# Reworking a Two-Helix Interface on the InsJ-like Domain

The surface to cover is a groove-like patch on a small helical domain. One side is a loop with an exposed tryptophan. Beside it lies a helix carrying basic side chains, and a second helix ends nearby in another basic stretch. A binder here meets greasy, aromatic and positively charged ground within a short distance.

The target is the Insertion element IS150 protein InsJ-like helix-turn-helix domain-containing protein from Candidatus Hakubella thermalkaliphila. Helix-turn-helix domains commonly bind DNA. Everything below, structures and outcomes alike, is a computer model's prediction of binding, not a laboratory measurement.

Target sequence: MPKSVHLRWPSAQERKELERWGRSRSIPVGLWKRAILILDISRGRKLPEVAREIKLDAVNARKWIHRFNEQGLPGLKEREGRGRPSLYETFL

Starting binder sequence: SEEEEKEQIEYRLGVIEGQLKDAAKEIKKLKASPEGKKKIKAASKAFEKAAKRFKFVAENRGNYSKKELDAAHADAIAKSERLMDVIEEARKAQ

Here is the predicted structure of the unmutated complex.
């Protein structure tokens, strides 16, 4: 059991949107990878296997799962870290 | 390897059991029309049956082929996703 990281069950609406992202050729590759990650985990694949196949660092994969659990689809679109904007976010 | 397969089976069981629990919670929160309740009942029964089948095959691993095990798992996953579709359909109708 993945005790340190568990995925909440995506809603049907969330799953269909993730499936759409996984089929898209016009979205950022990072978002595509996150969509595949969530879908595969929700379907019983283990995190290390999926992370390896999509070439996503396992630590970052766990972070994206946490963001999805907390924020749903918006959590997959946001950059690392949340809270008030950094200087980079504000001016660059 | 046999050890890797056992770990994979246990992981898959955990995912399916979690989905059963999550489905029960979603259904309790949902107000649905008579038509929606009927569809949810049918889809829930199908998912529960498929989940029980997968668990039975997994617990009796030596009596079934790898193909039968994988098929039981895939069927449970398909039924869980269909149940979520039916729940969403019922939610939109309200």
């Amino acid at each position: 059991m993945p005790k340190s990281v568990h995925l909440r069950w995506p809603s049907a609406q969330e799953r269909k949107e993730l499936e759409r992202w996984g089929r898209s050729r016009s979205i950022p590759v990072g978002l595509w990878k996150r969509a595949i990650l969530i879908l595969d985990i929700s379907r019983g694949r283990k995190l290390p296997e999926v992370a390896r196949e999509i070439k996503l660092d396992a630590v970052n994969a766990r972070k994206w799962i946490h963001r999805f659990n907390e924020q749903g689809l918006p959590g997959l679109k946001e950059r690392e870290g949340r809270g008030r904007p950094s200087l980079y976010e504000t001016f660059l | 390897s046999e050890e890797e397969e056992k770990e994979q089976i246990e992981y898959r069981l955990g995912v399916i059991e979690g989905q059963l629990k999550d489905a029960a919670k979603e259904i309790k929160k949902l107000k649905a029309s008579p038509e929606g309740k009927k569809k949810i009942k049918a889809a829930s029964k199908a998912f529960e049956k498929a989940a029980k089948r997968f668990k039975f095959v997994a617990e009796n691993r030596g009596n079934y082929s790898k193909k039968e095990l994988d098929a039981a798992h895939a069927d449970a996953i398909a039924k869980s996703e269909r149940l979520m579709d039916v729940i969403e359909e019922a939610r939109k109708a309200q």

The binder is a 94-residue minibinder that uses helix 1 and helix 3. In the starting model, helix 1 places Gln19, Asp22 and Ala23 against target Trp9, and Gln19 also hydrogen-bonds to the backbone of target Ser42. Further along, binder Tyr11 and Val15 lie near target Gly44, with Tyr11 reaching Arg45 and Lys46, and binder Glu7 pairs with Lys46. On helix 3, binder Glu81 and Asp85 form salt bridges with the target's basic side chains: Glu81 with Arg43, Asp85 with Arg15 and Lys16. Binder Met84 covers Trp9, Ser11 and Ala12, Glu88 rests on Ala12, and Ile77 lies on Arg43.

Each round changes the working design, which is the best design so far. A change is carried forward only if it is predicted to do better than that design.

## Round 1: Glu81 to Tyr and Asp85 to Gly

Q: Both positions are on binder helix 3. What happens when Glu81 becomes Tyr and Asp85 becomes Gly together?

A: The pair is computed to be strongly unfavorable, so the starting design remains the working design. Glu81 had bridged to target Arg43 and touched Arg15, while Asp85 had bridged to Arg15 and Lys16. The model gives no trustworthy placement for the new side chains. A likely reason is the loss of two negative charges facing a basic surface, though the round cannot say which loss matters more.

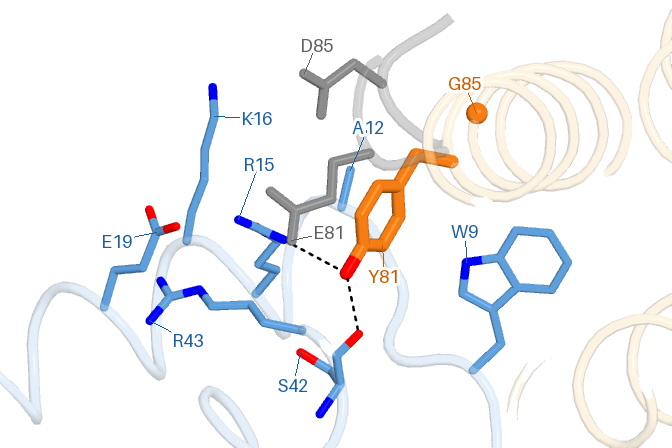
Glu81 to Tyr and Asp85 to Gly, with the old side chains in gray, the new ones in orange and target residues in blue, including Arg15, Lys16 and Arg43. The close-ups each come from a single predicted structure, whose polar contacts are dashed; the description keeps to bonds found in a majority of the models.

## Round 2: Tyr11 to Arg and Glu88 to Asp

Q: Tyr11 is on helix 1 and Glu88 near the end of helix 3. How does the design fare with Arg at 11 and Asp at 88?

A: This combination is computed to be unfavorable, and neither change is kept. Tyr11 had rested on target Gly44, Arg45 and Lys46, and Glu88 on Ala12. The new contacts cannot be read with confidence. Arg puts a positive charge near two others, which may contribute, but the effect of Asp88 is not separated from it.

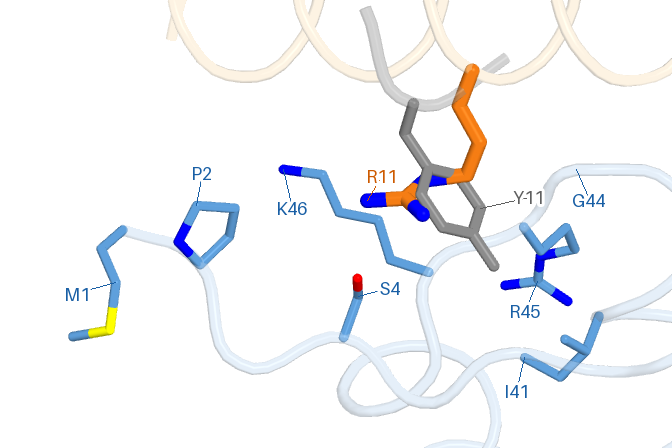
Tyr11 to Arg, drawn with target residues including Gly44, Arg45 and Lys46.

## Round 3: Gln19 to Trp

Q: Gln19 is on helix 1, facing the target's tryptophan loop. What does Trp do in its place?

A: Trp19 is computed to be strongly favorable and joins the working design. Gln19 had touched target Trp9 and hydrogen-bonded to the backbone of Ser42. Trp19 instead covers Arg8, Trp9, Pro10 and Ser42, and its side chain hydrogen-bonds to the backbone of Leu7. The likely gain is a broad aromatic surface against a largely nonpolar, aromatic patch.

The whole pose also shifts. Binder Gln8 now hydrogen-bonds to the backbone of target Gly44, and Tyr11 reaches His6 and the backbone of Val5. In exchange, Tyr11 leaves Gly44 and the backbone of Glu81 loses its hydrogen bond to Arg15. Some of the predicted benefit may come from this resettling.

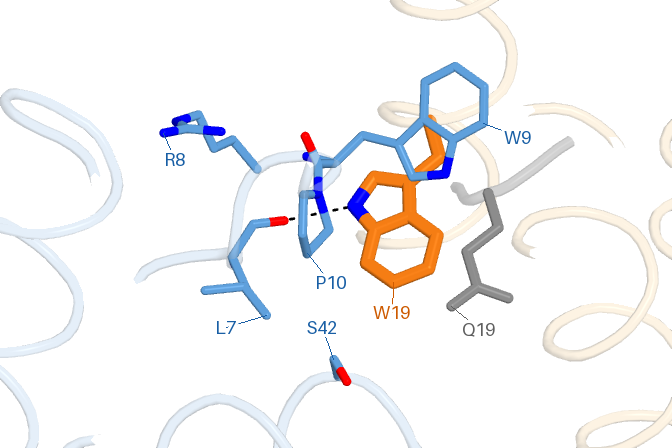
Gln19 to Trp, drawn with target Leu7, Arg8, Trp9, Pro10 and Ser42.

## Round 4: Tyr11 to His

Q: With Trp19 in place, what follows from swapping Tyr11 on helix 1 for His?

A: His11 is computed to be unfavorable, so Tyr11 stays. In the working design Tyr11 lies against target Ser4, Val5, His6 and Ile41, and hydrogen-bonds to the backbone of Val5 and Leu7. His11 turns to other partners: it touches Ile41 and Gly44 and hydrogen-bonds to the backbone of Ile41 and Arg45. Binder Val15 also loses its contact with His6. This is an exchange of contacts more than a simple loss, and it does not settle the cause.

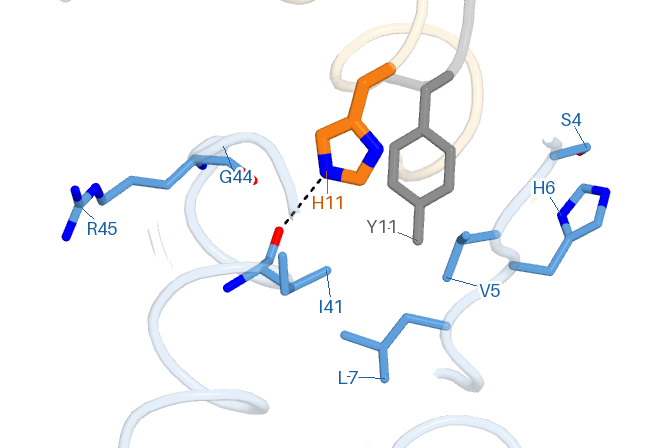
Tyr11 to His, drawn with target residues including Val5, His6, Ile41 and Arg45.

## Round 5: Trp19 to Met

Q: Met is also largely nonpolar. Can it stand in for Trp19 on helix 1?

A: Met19 is computed to be strongly unfavorable, and Trp19 is retained. Trp19 had covered target Arg8, Trp9, Pro10 and Ser42 while hydrogen-bonding to the backbone of Leu7. No reliable pose replaces that set. Met is flexible and lacks an aromatic ring, so it plausibly offers less to this patch despite being nonpolar.

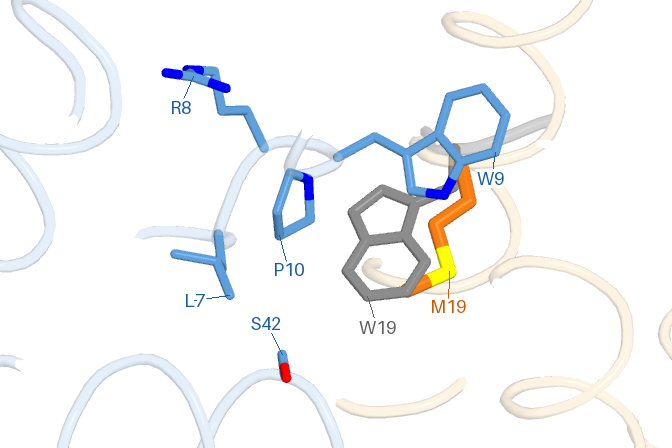
Trp19 to Met, with the variant laid onto the earlier design's pose, beside target Leu7, Arg8, Trp9, Pro10 and Ser42.

## Round 6: Leu83 to Trp

Q: Leu83 is on helix 3, on the other side of the target's tryptophan. What if it also becomes Trp?

A: Here Trp is computed to be strongly unfavorable, and Leu83 is kept. Leu83 rests on target Trp9, whereas the model cannot settle on a position for Trp83. One plausible reading is that the larger side chain does not fit the space Leu fills.

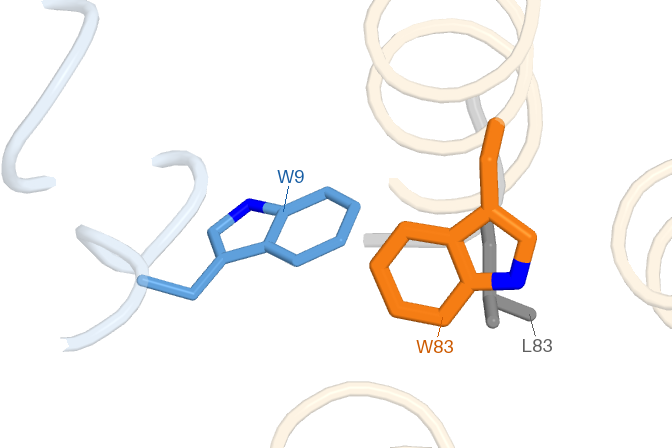
Leu83 to Trp, drawn with target Trp9.

## Round 7: Glu7 to Trp

Q: Glu7 is near the start of helix 1, at the edge of the interface. How does Trp perform there?

A: Trp7 is computed to be unfavorable, so Glu7 remains. In the working design Glu7 makes only slight contact with target Met1, its earlier salt bridge with Lys46 having gone. Trp7 does gain a contact, with Ser4. Giving up a negative charge near a basic surface may cost something, but the listed contacts do not explain the result.

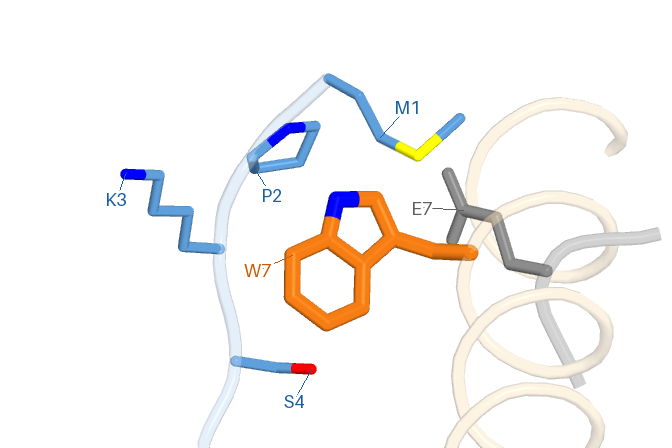
Glu7 to Trp, drawn with target Met1, Pro2, Lys3 and Ser4.

## Round 8: Ile77 to Glu

Q: Ile77 is on helix 3, close to a target arginine. What does an acidic side chain do there?

A: Glu77 is computed to be strongly unfavorable, and Ile77 stays in the working design. Ile77 lies against target Arg43. Opposite charges might have been expected to help, yet the model finds no dependable placement for Glu77. The contacts leave the reason open.

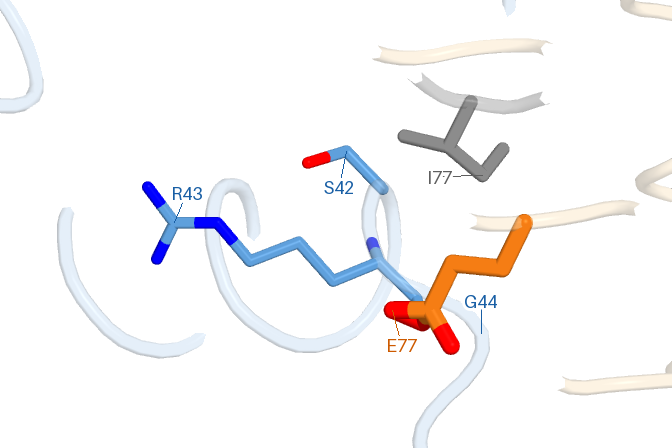
Ile77 to Glu, drawn with target Ser42, Arg43 and Gly44.

## Round 9: Ser80 to Val

Q: Ser80 is on helix 3, also near the target's tryptophan. What comes of replacing it with the bulkier, nonpolar Val?

A: Val80 is computed to be strongly unfavorable, so Ser80 is kept. Both residues touch target Trp9, so the local contact survives. The change is in the pose. Binder Glu7 regains its salt bridge with Lys46 and Tyr11 moves to Arg45, but Gln8 loses its hydrogen bond to the backbone of Gly44, and Tyr11 loses Ser4 and the backbone of Val5. The added bulk may push the binder out of its preferred seat.

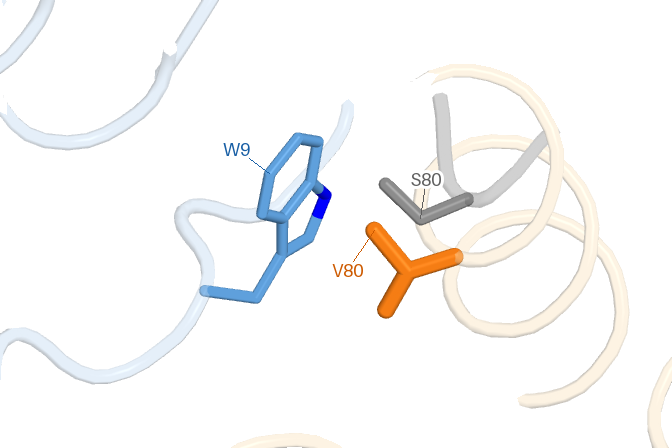
Ser80 to Val, drawn with target Trp9.

## Round 10: Leu83 to Tyr and Glu88 to Tyr

Q: Two helix 3 positions take the same aromatic residue. How do Tyr83 and Tyr88 do together?

A: Together they are computed to be strongly unfavorable, and both original residues stay. Leu83 had rested on target Trp9 and Glu88 on Ala12; neither Tyr has a pose worth interpreting. Tyr is larger than Leu, so crowding at 83 is plausible, but the pair does not reveal how much either change contributes.

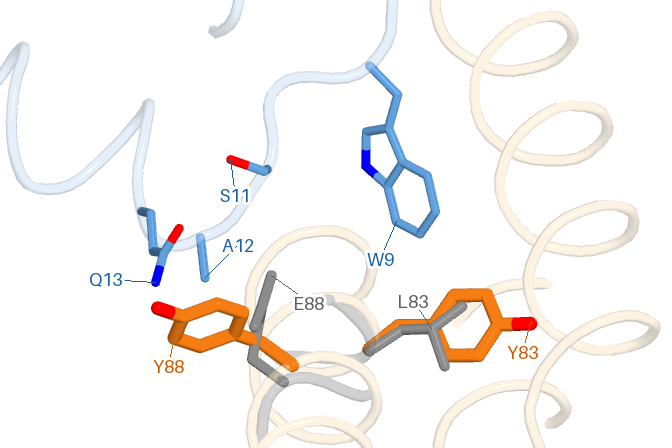
Leu83 to Tyr and Glu88 to Tyr, with the variant laid onto the earlier design's pose, beside target Trp9, Ser11, Ala12 and Gln13.

## Round 11: Gln8 to Lys and Met84 to Ile

Q: Gln8 is on helix 1 and Met84 on helix 3. What is the result of Lys at 8 with Ile at 84?

A: The two changes are computed to be strongly unfavorable as a pair, and the working design is unchanged. Gln8 hydrogen-bonds to the backbone of target Gly44 and touches Lys46; Met84 covers Trp9, Ser11 and Ala12. The model is unsure where the replacements go. Lys8 would bring like charge toward Lys46, a possible penalty, but Ile84 could matter as well.

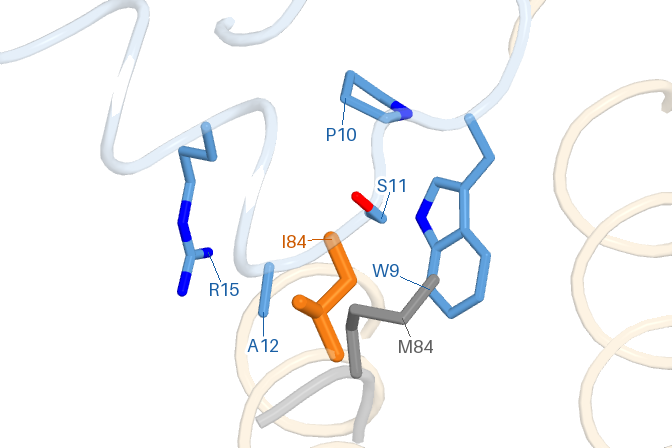
Met84 to Ile, drawn with target Trp9, Pro10, Ser11, Ala12 and Arg15.

## Round 12: Trp19 to Asn

Q: What if position 19 on helix 1 carries the small, polar Asn?

A: Asn19 is computed to be strongly unfavorable, and Trp19 holds its place. The contacts at stake are those with target Arg8, Trp9, Pro10 and Ser42, plus the hydrogen bond to the backbone of Leu7. No confident arrangement is predicted for Asn. It is too small and polar to offer a comparable nonpolar surface, which probably counts against it.

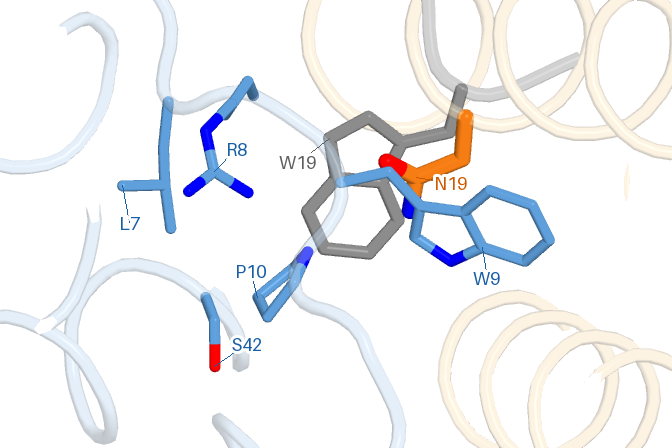
Trp19 to Asn, with the variant laid onto the earlier design's pose, beside target Leu7, Arg8, Trp9, Pro10 and Ser42.

## Round 13: Asp22 to Glu and Ile87 to Leu

Q: These are two conservative changes, one on each contacting helix. What do Glu22 and Leu87 do together?

A: The pair is computed to be favorable, and both changes enter the working design. Asp22 had touched target Trp9; the longer Glu22 touches Arg8 and Trp9 and hydrogen-bonds to the backbone of Trp9. Ile87 had only grazed Trp9, while Leu87 rests on it properly. Greater reach at 22 and closer nonpolar contact at 87 both suit the site, but their shares are not separated.

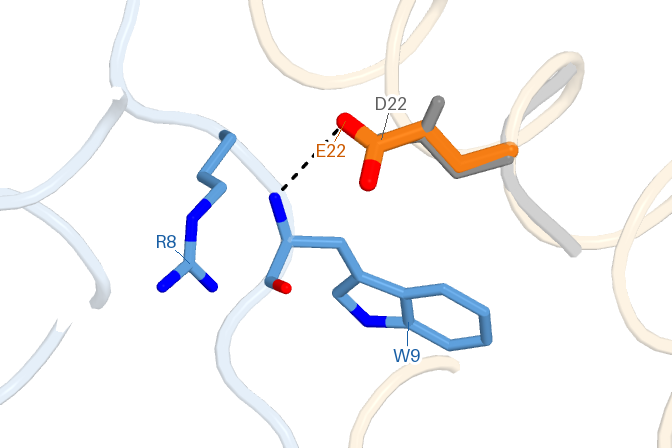
Asp22 to Glu, drawn with target Arg8 and Trp9.

## Round 14: Met84 to Ala

Q: Met84 is in the middle of the helix 3 contact surface. What happens when it is cut back to Ala?

A: Ala84 is computed to be favorable and is carried forward. It keeps contact with target Trp9 and Ala12 and gives up Ser11. Elsewhere, the backbone of binder Glu81 regains a hydrogen bond to Arg15, and Asp85 gains a salt bridge with Lys16. The smaller side chain may let the neighboring acidic residues sit better against the basic helix.

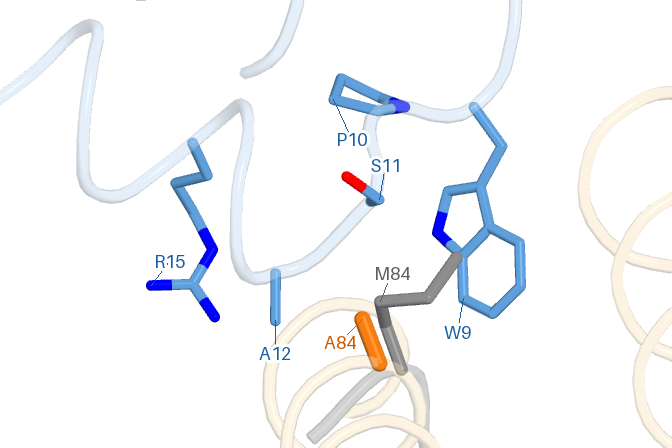
Met84 to Ala, drawn with target Trp9, Pro10, Ser11, Ala12 and Arg15.

## Round 15: Tyr11 to Asp

Q: Position 11 on helix 1 now receives a short, acidic side chain. How does Asp compare with Tyr?

A: Asp11 is computed to be neutral, neither favorable nor unfavorable to any clear degree, so Tyr11 stays. Tyr11 touches target Ser4, Val5, His6 and Ile41 and hydrogen-bonds to the backbone of Val5. Asp11 keeps just a hydrogen bond to Ser4. Negative charge near a basic region might offset the lost contacts, but the contacts themselves do not show this.

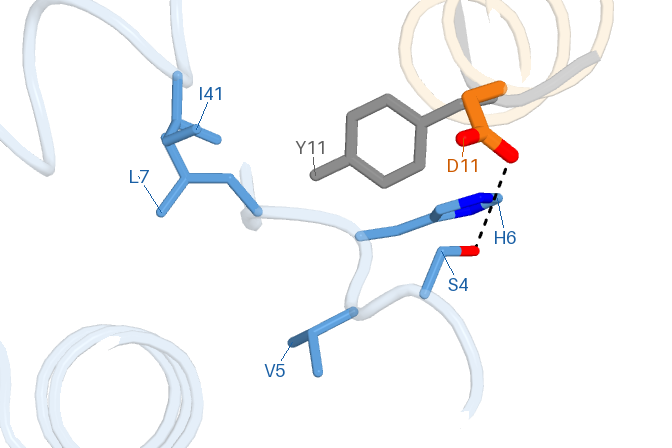
Tyr11 to Asp, drawn with target Ser4, Val5, His6, Leu7 and Ile41.

## Round 16: Tyr11 to Val and Trp19 to Leu

Q: Two aromatic residues on helix 1 become aliphatic. What do Val11 and Leu19 do as a pair?

A: They are computed to be strongly unfavorable, and both aromatics are kept. Tyr11 would give up the contacts described in the previous round. Trp19 now hydrogen-bonds to the backbone of both Leu7 and Arg8 and covers Arg8, Trp9, Pro10 and Ser42. The replacements have no clear pose. Losing the broad ring at 19 is a plausible cause, but Val11 may contribute.

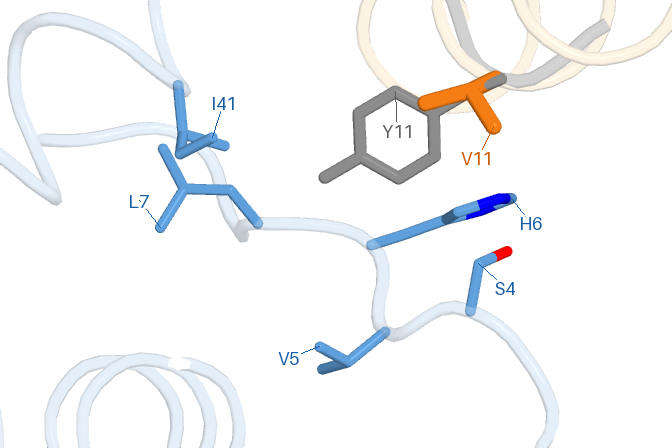
Tyr11 to Val, with the variant laid onto the earlier design's pose, beside target Ser4, Val5, His6, Leu7 and Ile41.

## Round 17: Trp19 to Asn and Glu22 to Asp

Q: Both positions are on helix 1 by the tryptophan loop. How does the design respond to Asn19 with Asp22?

A: The combination is computed to be unfavorable, and the working design stands. Asn19 touches only target Trp9. Asp22 keeps its hydrogen bond to the backbone of Trp9 but no longer reaches Arg8. Farther off, Tyr11 trades His6 and the backbone of Val5 for Arg45 and Lys46, and binder Arg12 loses its hydrogen bond to the backbone of Gly44. Less surface against the loop probably hurts, though the two changes cannot be weighed separately.

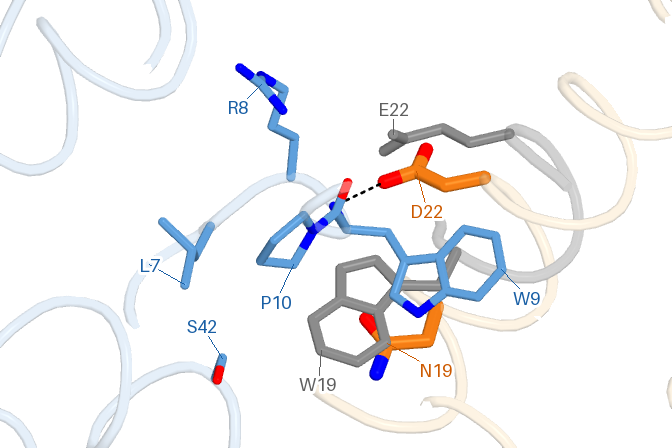
Trp19 to Asn and Glu22 to Asp, drawn with target Leu7, Arg8, Trp9, Pro10 and Ser42.

## Round 18: Gln8 to Lys

Q: Gln8 on helix 1 is changed to Lys, this time alone. What is the effect?

A: Lys8 is computed to be strongly unfavorable, and Gln8 remains. Lys8 still touches target Lys46 but loses the hydrogen bond to the backbone of Gly44. Binder Ser80 gains contact with Trp9, while Glu81 loses its salt bridge with Arg15. Placing one positive charge beside another is a likely part of the cost.

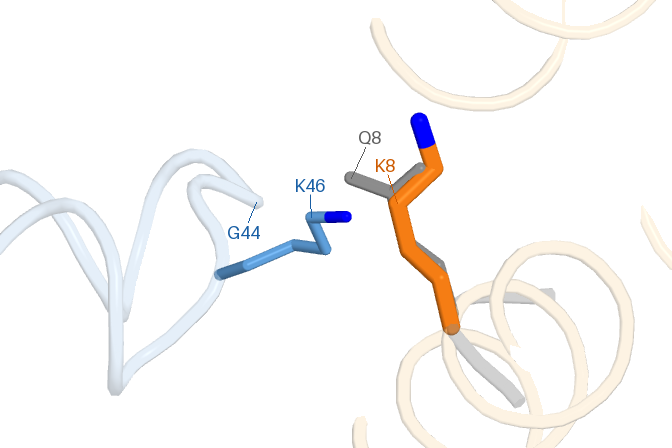
Gln8 to Lys, drawn with target Gly44 and Lys46.

## The Final Design

The best design overall is the one that stands after Round 14. It carries Gln19 to Trp, Asp22 to Glu, Met84 to Ala and Ile87 to Leu, and is computed to be strongly favorable relative to the start, with a confidently modelled interface.

Final binder sequence: SEEEEKEQIEYRLGVIEGWLKEAAKEIKKLKASPEGKKKIKAASKAFEKAAKRFKFVAENRGNYSKKELDAAHADAIAKSERLADVLEEARKAQ

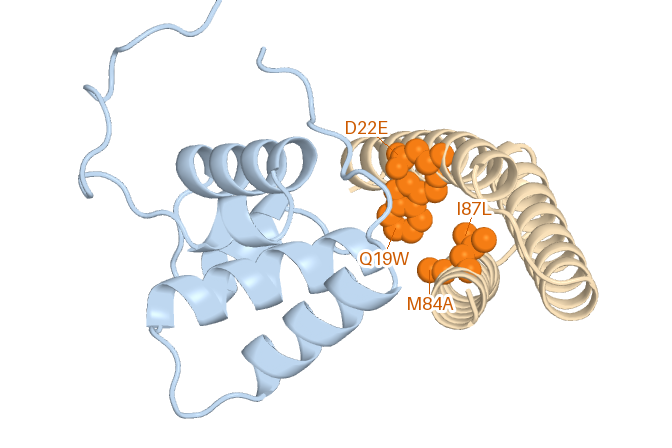
The whole final complex, with the target in pale blue, the binder in pale orange and the side chains that differ from the start shown as orange spheres.

## What This Target Wants from a Binder

The predictions favor a large aromatic residue at binder position 19, set against target Arg8, Trp9, Pro10 and Ser42. Trp is the best choice tried: Met and Asn each fare much worse alone, and Leu fares much worse alongside a change at 11.

Around target Trp9, size needs care. Leu suits position 83, where Trp is strongly disfavored and Tyr fails in a pair. Ser is preferred to Val at 80, and Ala to Met at 84. Glu22 and Leu87 are favored together, so their separate worth is unknown.

The target's basic residues, Arg15, Lys16 and Arg43, appear to want acidic partners. Glu81 and Asp85 fill that role, though they were only tested by removing both. Negative charge is no universal remedy, since Glu at 77 is strongly disfavored against Ile.

Near target Gly44 and Lys46, a polar, uncharged Gln suits position 8, and Lys is best avoided. At the edge, Glu7 is preferred to Trp. Position 11 is less clear: Tyr beats His but is matched by Asp, while Arg and Val were tried only in company. Position 88 was also changed only in pairs, so its preference remains open.